# Side-chain changes in a minibinder against a DUF1492 protein

The target is a DUF1492 domain-containing protein, or possibly one domain of it. The site is mostly helical, with a charged middle and hydrophobic patches on either side.

Target sequence: MNEPTKSEKRLINSARKYLEPVKTVDEQIKSIAKEIEQLRCNITSISAIDYSKDKVSGGGVPCGLENSVARFIDTEKEQRRRIDELSEYKCDVINTINSLTEEIGGTMLRYEYLLGMSAKQAHSVFENQFNERQAMRYKEKALIEIGRLKCQ

The binder is a 68-residue minibinder that lays two helices against this surface.

Starting sequence: SIKEVKKKKREIFAKIDKASDELHAALASGDKDKMMQAFALILQAKSEMSEQDALLQQLLDERIKASQ

The predicted pose of the binder on its target:
């Protein structure tokens, strides 16, 4: 297996940048869901305030409550959008890796980026068939293919 | 299927957008009853979305594992 050219090295680097964020998508979705739950806790007092507080200072609904509800609406819509974008990105990565013609490299990328293995662990899946240098070359071929599909 | 989940999510987004418009109108008019109604619809639709998000994750995990 040959060393990658300068052009191929640029594709490899671009493919790594495309893939790297997928490692944290699940944690980002969990963090967003936690923010949503905290907002629900803050809003649970609305019914306790609303019907008996028409005459509160500032007339009718308190200004702080109205701002809190408006902020809640905007935050919920933005967080819904973020979760959907993250899910669509993850789906795109799964489909891209599964479509690769370089199947050995694709398997290593699946383990490393989608199944939570370290790069060393992913390379060692084939240790009885290939040495580390050969494994790296298969992975590089898969990265070049991803660079051409997604990063040009 | 993933396609069916995405379709259902689009329907739920449409519900949220409609309820959000109703909530903004209720806020502008000071109508507390309509505000609470619209807010409850948004919370219900978010619960439906969470169910679809969980199902999507399950289907994606199956697709990852089926490629073994």
């Amino acid at each position: 297996m040959n060393e990658p050219t300068k052009s191929e090295k640029r594709l490899i680097n671009s493919a790594r940048k495309y893939l790297e964020p997928v490692k944290t998508v699940d944690e980002q979705i969990k963090s967003i869901a936690k923010e949503i739950e905290q907002l629900r806790c803050n809003i649970t007092s609305i019914s306790a305030i609303d019907y008996s507080k028409d005459k509160v200072s500032g007339g009718g609904v308190p200004c702080g409550l109205e701002n809190s509800v408006a902020r809640f609406i905007d935050t919920e819509k933005e967080q819904r959008r973020r979760i959907d974008e993250l899910s669509e990105y993850k789906c795109d990565v799964i489909n891209t890796i599964n479509s690769l013609t370089e199947e050995i490299g694709g398997t290593m990328l699946r383990y490393e980026y989608l199944l939570g293995m370290s790069a060393k662990q992913a390379h060692s899946v084939f240790e009885n068939q290939f040495n580390e240098r050969q494994a790296m070359r298969y992975k590089e071929k898969a990265l070049i293919e991803i660079g051409r599909l997604k990063c040009q | 299927s993933i396609k069916e989940v995405k379709k259902k999510k689009r329907e739920i987004f449409a519900k949220i957008d409609k309820a959000s418009d109703e909530l903004h109108a209720a806020l502008a008019s000071g109508d507390k009853d309509k505000m609470m109604q619209a807010f409850a619809l948004i919370l219900q639709a978010k619960s439906e979305m969470s169910e679809q998000d969980a199902l999507l994750q399950q289907l994606l995990d199956e697709r990852i594992k089926a490629s073994q």

All structures and binding effects here are computed, and none is measured. Each mutant is made from the running best, initially the starting design, and compared with it. Edits are always to the binder.

## 1. K46->L and L60->K

If K46->L and L60->K are applied, predicted binding goes down. Both sit on helix 2, where K46 forms a salt bridge with target E76 and L60 rests against target K90, C91 and I94. The mutant cannot be placed reliably, and either the lost bridge or the new charge beside K90 could be responsible.

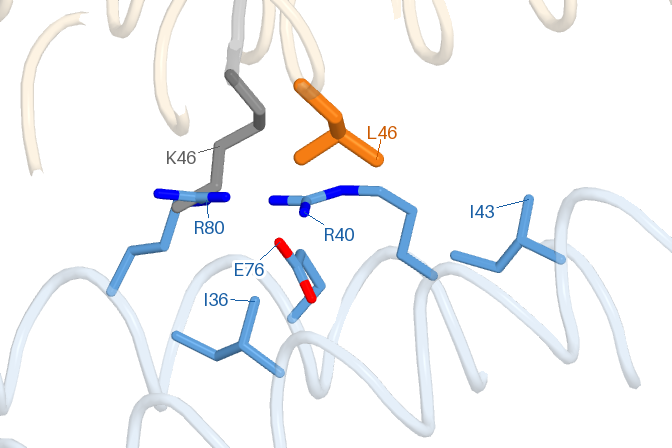
K46->L near target R40, E76 and R80, with the old side chain gray, the new one orange and target residues blue. The close-ups each come from a single predicted structure, whose polar contacts are dashed; the discussion ignores those that don't recur across predictions.

## 2. D17->Q and I64->Q

D17->Q with I64->Q is predicted to weaken binding sharply. D17, on helix 1, only grazes target K77, whereas I64, late in helix 2, nestles among target I94, R110, L114 and L115. No dependable pose emerges. An amide in that greasy patch is a plausible cost, though the edits are not separated.

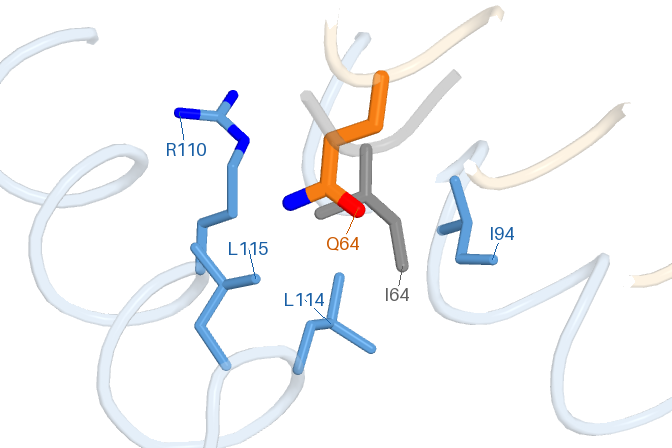
I64->Q laid onto the earlier pose, among target I94, R110, L114 and L115.

## 3. F13->R

F13->R rates as strongly affinity-reducing in the prediction. On helix 1, F13 lies against target R80 and D84. Arginine might pair with D84, but it removes the ring and brings positive charge close to R80. That may explain the loss, although the mutant's placement is uncertain.

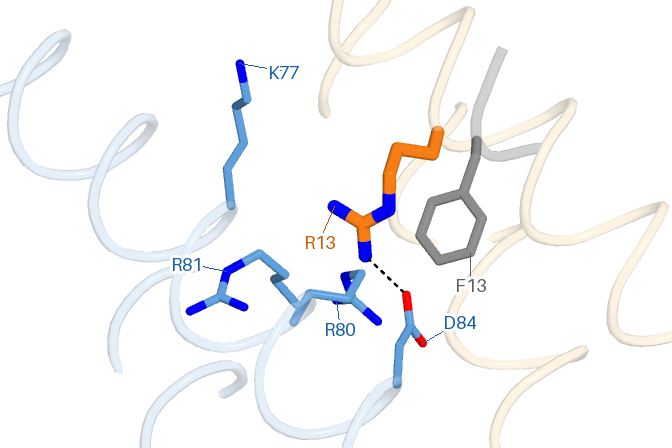
F13->R beside target R80, R81 and D84.

## 4. R63->L

With R63->L applied, predicted binding stays about flat, and the edit is not kept. R63, on helix 2, leans on target I94 and hydrogen-bonds to target N95. Leucine retains only the packing, which suggests that the hydrogen bond adds little.

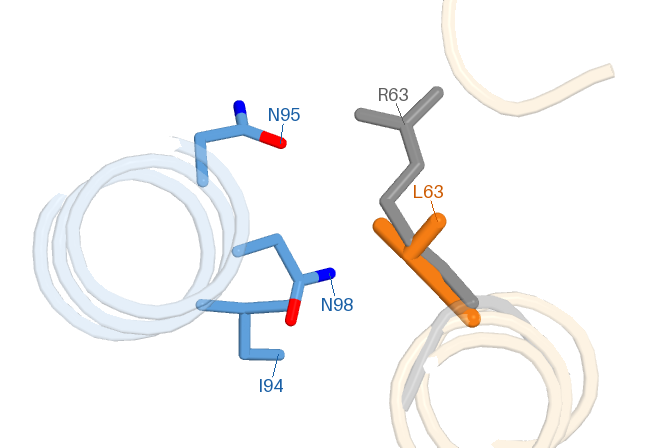
R63->L beside target I94, N95 and N98.

## 5. D17->Q and K32->N

D17->Q with K32->N is predicted to weaken binding greatly. K32, on helix 2, makes a salt bridge to target D54 and touches target V61. Asparagine is shorter and uncharged, so it cannot supply that bridge. The pose is unresolved, and D17->Q may share the blame.

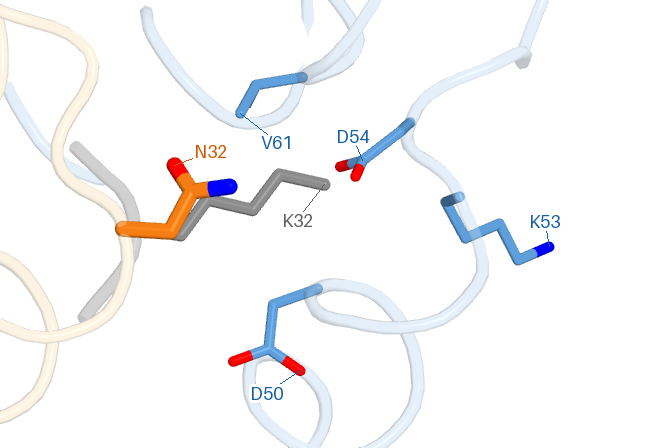
K32->N laid onto the earlier pose, near target D54 and V61.

## 6. K32->D

K32->D alone is computed to be strongly affinity-reducing. An acid replaces the partner of target D54, with target D50 also nearby. Lost attraction and added repulsion are a reasonable reading, but there is no trustworthy pose to check it against.

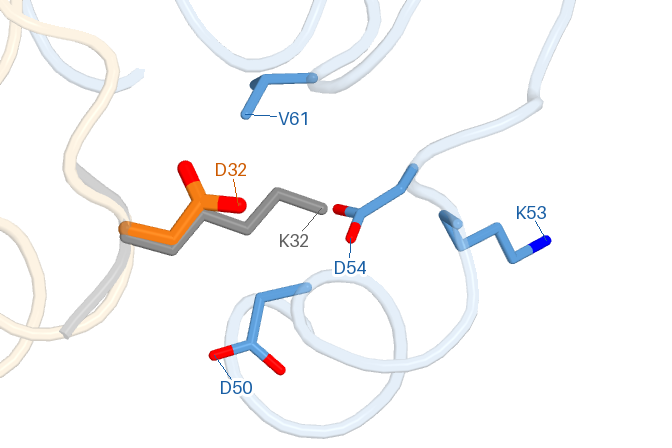
K32->D laid onto the earlier pose, near target D50 and D54.

## 7. M36->E and I64->K

If M36->E and I64->K go in together, predicted binding falls steeply. M36, on helix 2, normally covers target I46 and S47, so both edits put charge where hydrophobic side chains pack. Either could be costly, and the model finds no convincing placement.

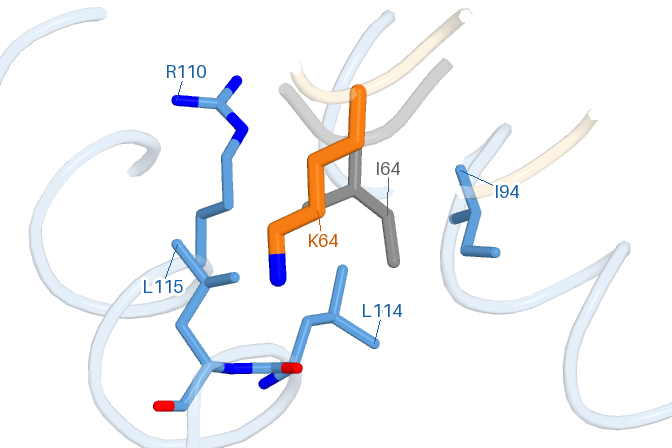
I64->K laid onto the earlier pose, among target I94, R110, L114 and L115.

## 8. K32->S and L60->Q

K32->S with L60->Q is predicted to weaken binding severely. Serine gives up the bridge to target D54, while glutamine offers a polar group to target C91 and I94. The new contacts are uncertain, as is each edit's share of the loss.

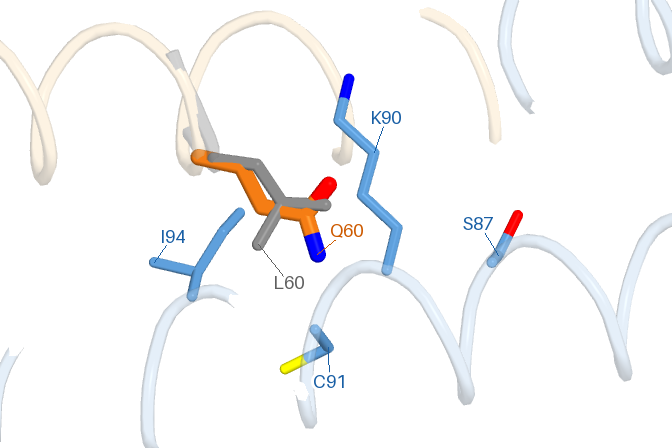
L60->Q laid onto the earlier pose, beside target K90, C91 and I94.

## 9. K6->H and K32->L

The predicted verdict on K6->H with K32->L is affinity-reducing. K6, on helix 1, pairs with target E88. Mostly neutral histidine is a poor substitute, and leucine cannot pair with target D54. Two salt bridges are probably lost, though no firm pose confirms it.

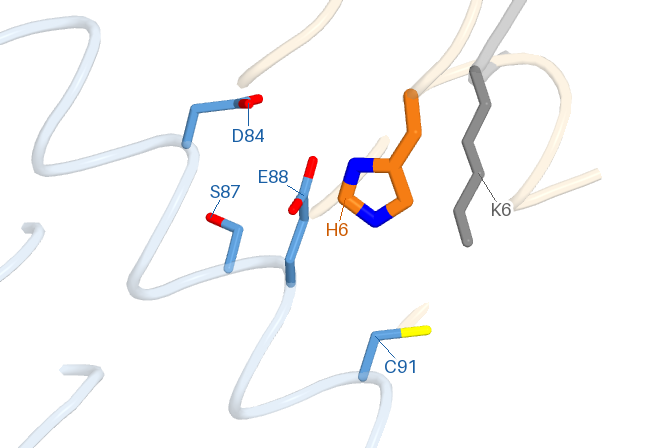
K6->H near target D84, E88 and C91.

## 10. I64->Y

With I64->Y applied, predicted binding drops a long way, and the pose becomes doubtful. The patch around target I94, L114 and L115 accommodates a compact aliphatic group, and tyrosine may be too bulky or too polar at its tip.

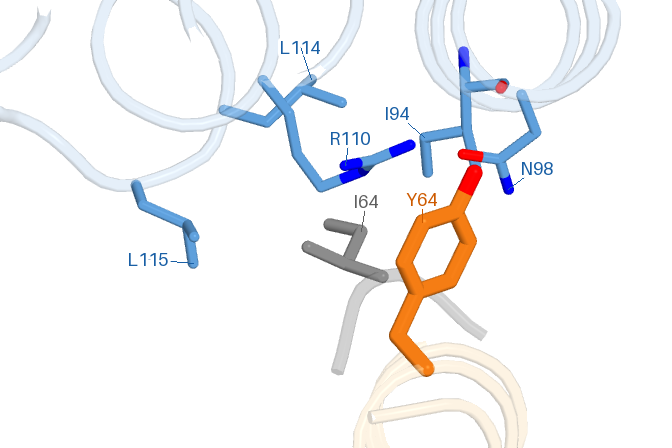
I64->Y laid onto the earlier pose, among target I94, R110, L114 and L115.

## 11. K32->E and I64->L

K32->E with I64->L is predicted to weaken binding. Glutamate reverses the charge facing target D54, while leucine keeps position 64 hydrophobic but reshapes it. The loss is smaller than for K32->D alone, and without a reliable pose the contacts cannot say why.

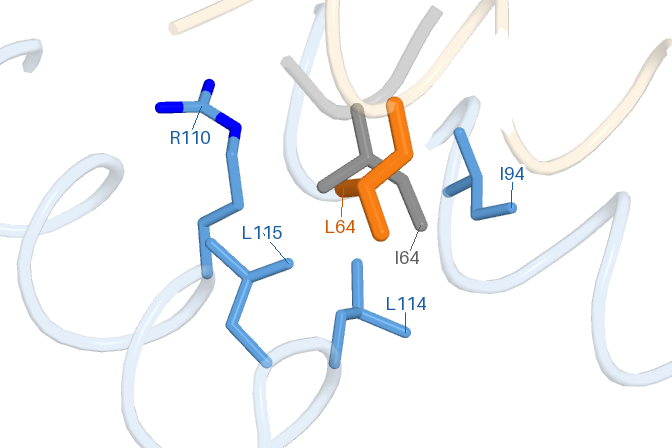
I64->L among target I94, R110, L114 and L115.

## 12. L60->I

L60->I is computed to be affinity-reducing, so the starting design remains the running best. Isoleucine branches closer to the backbone and may fit target K90, C91 and I94 less well, or favor the helix less. Its own contacts are unresolved.

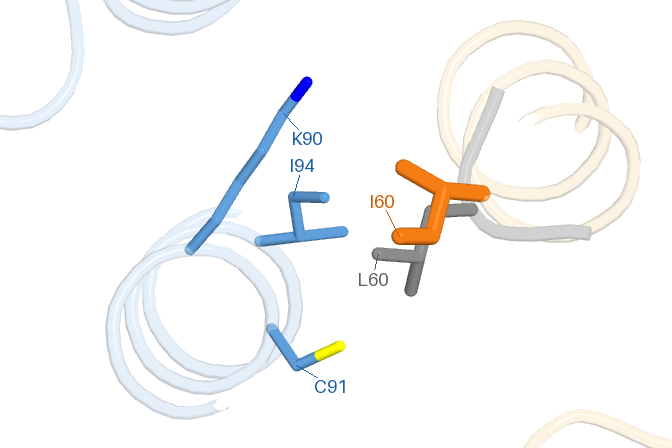
L60->I beside target K90, C91 and I94.

## 13. L23->Y

If L23->Y is applied, predicted binding rises substantially, and this mutant becomes the running best. On helix 1, leucine reaches only target I73. Tyrosine spreads across target V69, A70 and I73 and hydrogen-bonds to the backbone of target E66. A ring with a polar tip seems well matched to this surface.

Elsewhere, binder H24 gains contact with target A70, binder K32 pairs with target E66, and binder K46 meets target R40.

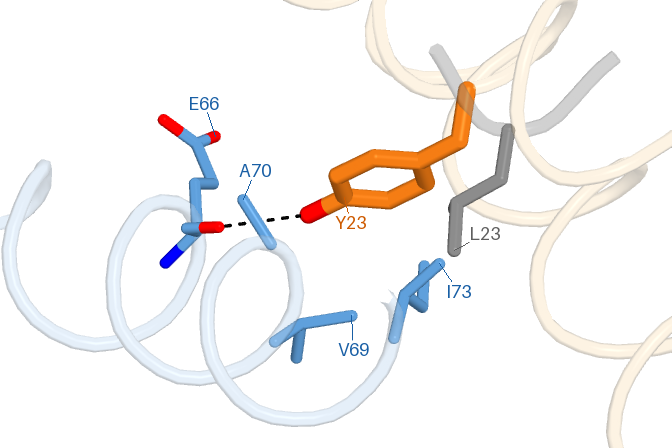
L23->Y against target E66, V69, A70 and I73.

## 14. S67->A

S67->A is predicted to leave binding essentially unchanged and is not carried forward. In the binder's terminal loop, alanine loses serine's hydrogen bond to target N98, but keeps a backbone hydrogen bond to target R110 and packs against that residue. The hydroxyl looks dispensable.

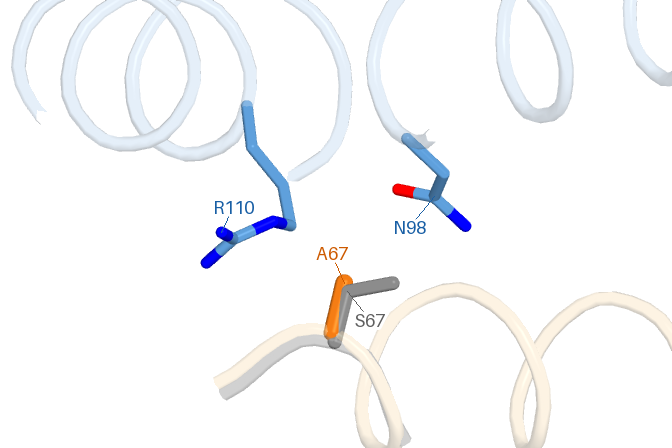
S67->A beside target N98 and R110.

## 15. F39->M and K46->Y

F39->M with K46->Y rates as affinity-enhancing in the prediction, and both join Y23 in the running best. On helix 2, position 39 trades target I43, V69 and F72 for S47 and Y51. Where K46 touches target R40, tyrosine lies against target E76 and R80 and hydrogen-bonds to the backbone of target I73 and K77.

Binder K6, D17 and S50 gain contacts with target C91, R81 and R80, respectively. Binder L43 leaves target R40, and a close approach of like charges between binder D53 and target D84 disappears. Neither edit can be credited alone.

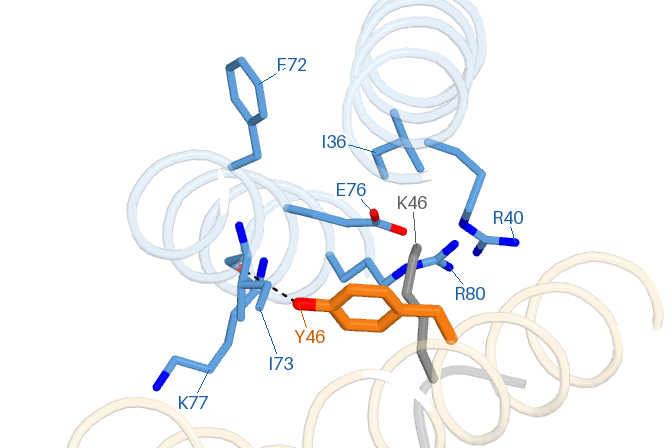
K46->Y among target R40, I73, E76, K77 and R80.

## 16. Y46->F

With Y46->F applied, predicted binding goes up, giving a new running best. Phenylalanine gives up tyrosine's hydrogen bonds, yet packs among target R40, E76, K77 and R80, with a backbone hydrogen bond to R80. Binder L43 regains target R40, and binder Q57 hydrogen-bonds to target K90. The aliphatic stems of the surrounding charged residues apparently suit a plain ring.

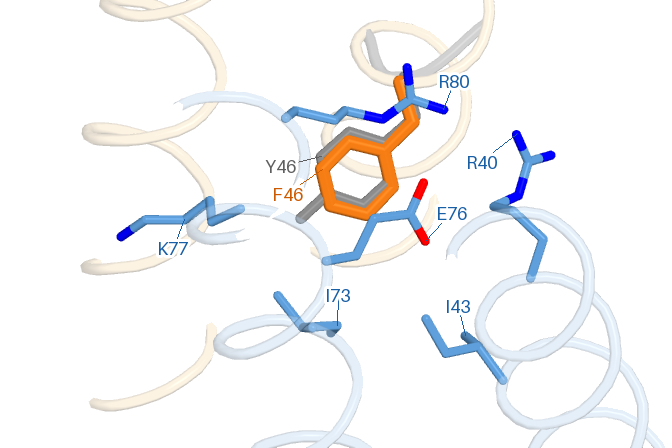
Y46->F among target R40, E76, K77 and R80.

## 17. D17->A

D17->A is predicted to leave binding about the same and is not kept. D17 by now forms salt bridges with target K77 and R81, while alanine makes no persistent contact. Binder L43 and Q57 lose target R40 and K90, and binder Q68 picks up target Y111. The bridges seem to bring little net benefit.

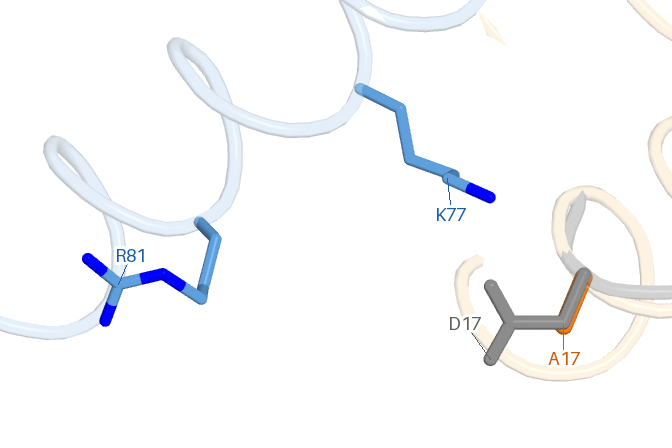
D17->A near target K77 and R81.

## What this target wants

The best design carries L23->Y, F39->M and K46->F. It is predicted to bind far better than the start, with a confidently modelled interface.

Final sequence: SIKEVKKKKREIFAKIDKASDEYHAALASGDKDKMMQAMALILQAFSEMSEQDALLQQLLDERIKASQ

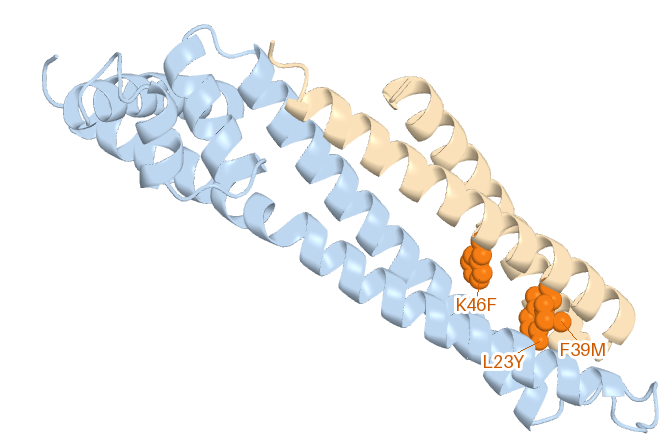
The final complex, with the target pale blue, the binder pale orange and side chains that differ from the start as orange spheres.

The predictions favor three aromatic side chains on the binder: tyrosine at 23 over target V69, A70 and I73, and phenylalanines at 13 and 46, both against target R80. They also favor leucine at 60 and isoleucine at 64 around target I94. Binder M36 and M39 cover target Y51 and S47, though neither is tested alone. Lysine is preferred at 32, where it ends up paired with target E66, while binder K6 and K9 complement target E88 and D84.

The predictions argue against an acid at 32, arginine at 13, tyrosine at 64 and even isoleucine at 60. Polar or charged groups at 60 and 64 also look unfavorable, on the evidence of paired edits. The polar side-chain contacts of binder D17, R63 and S67 can each be given up with little predicted change.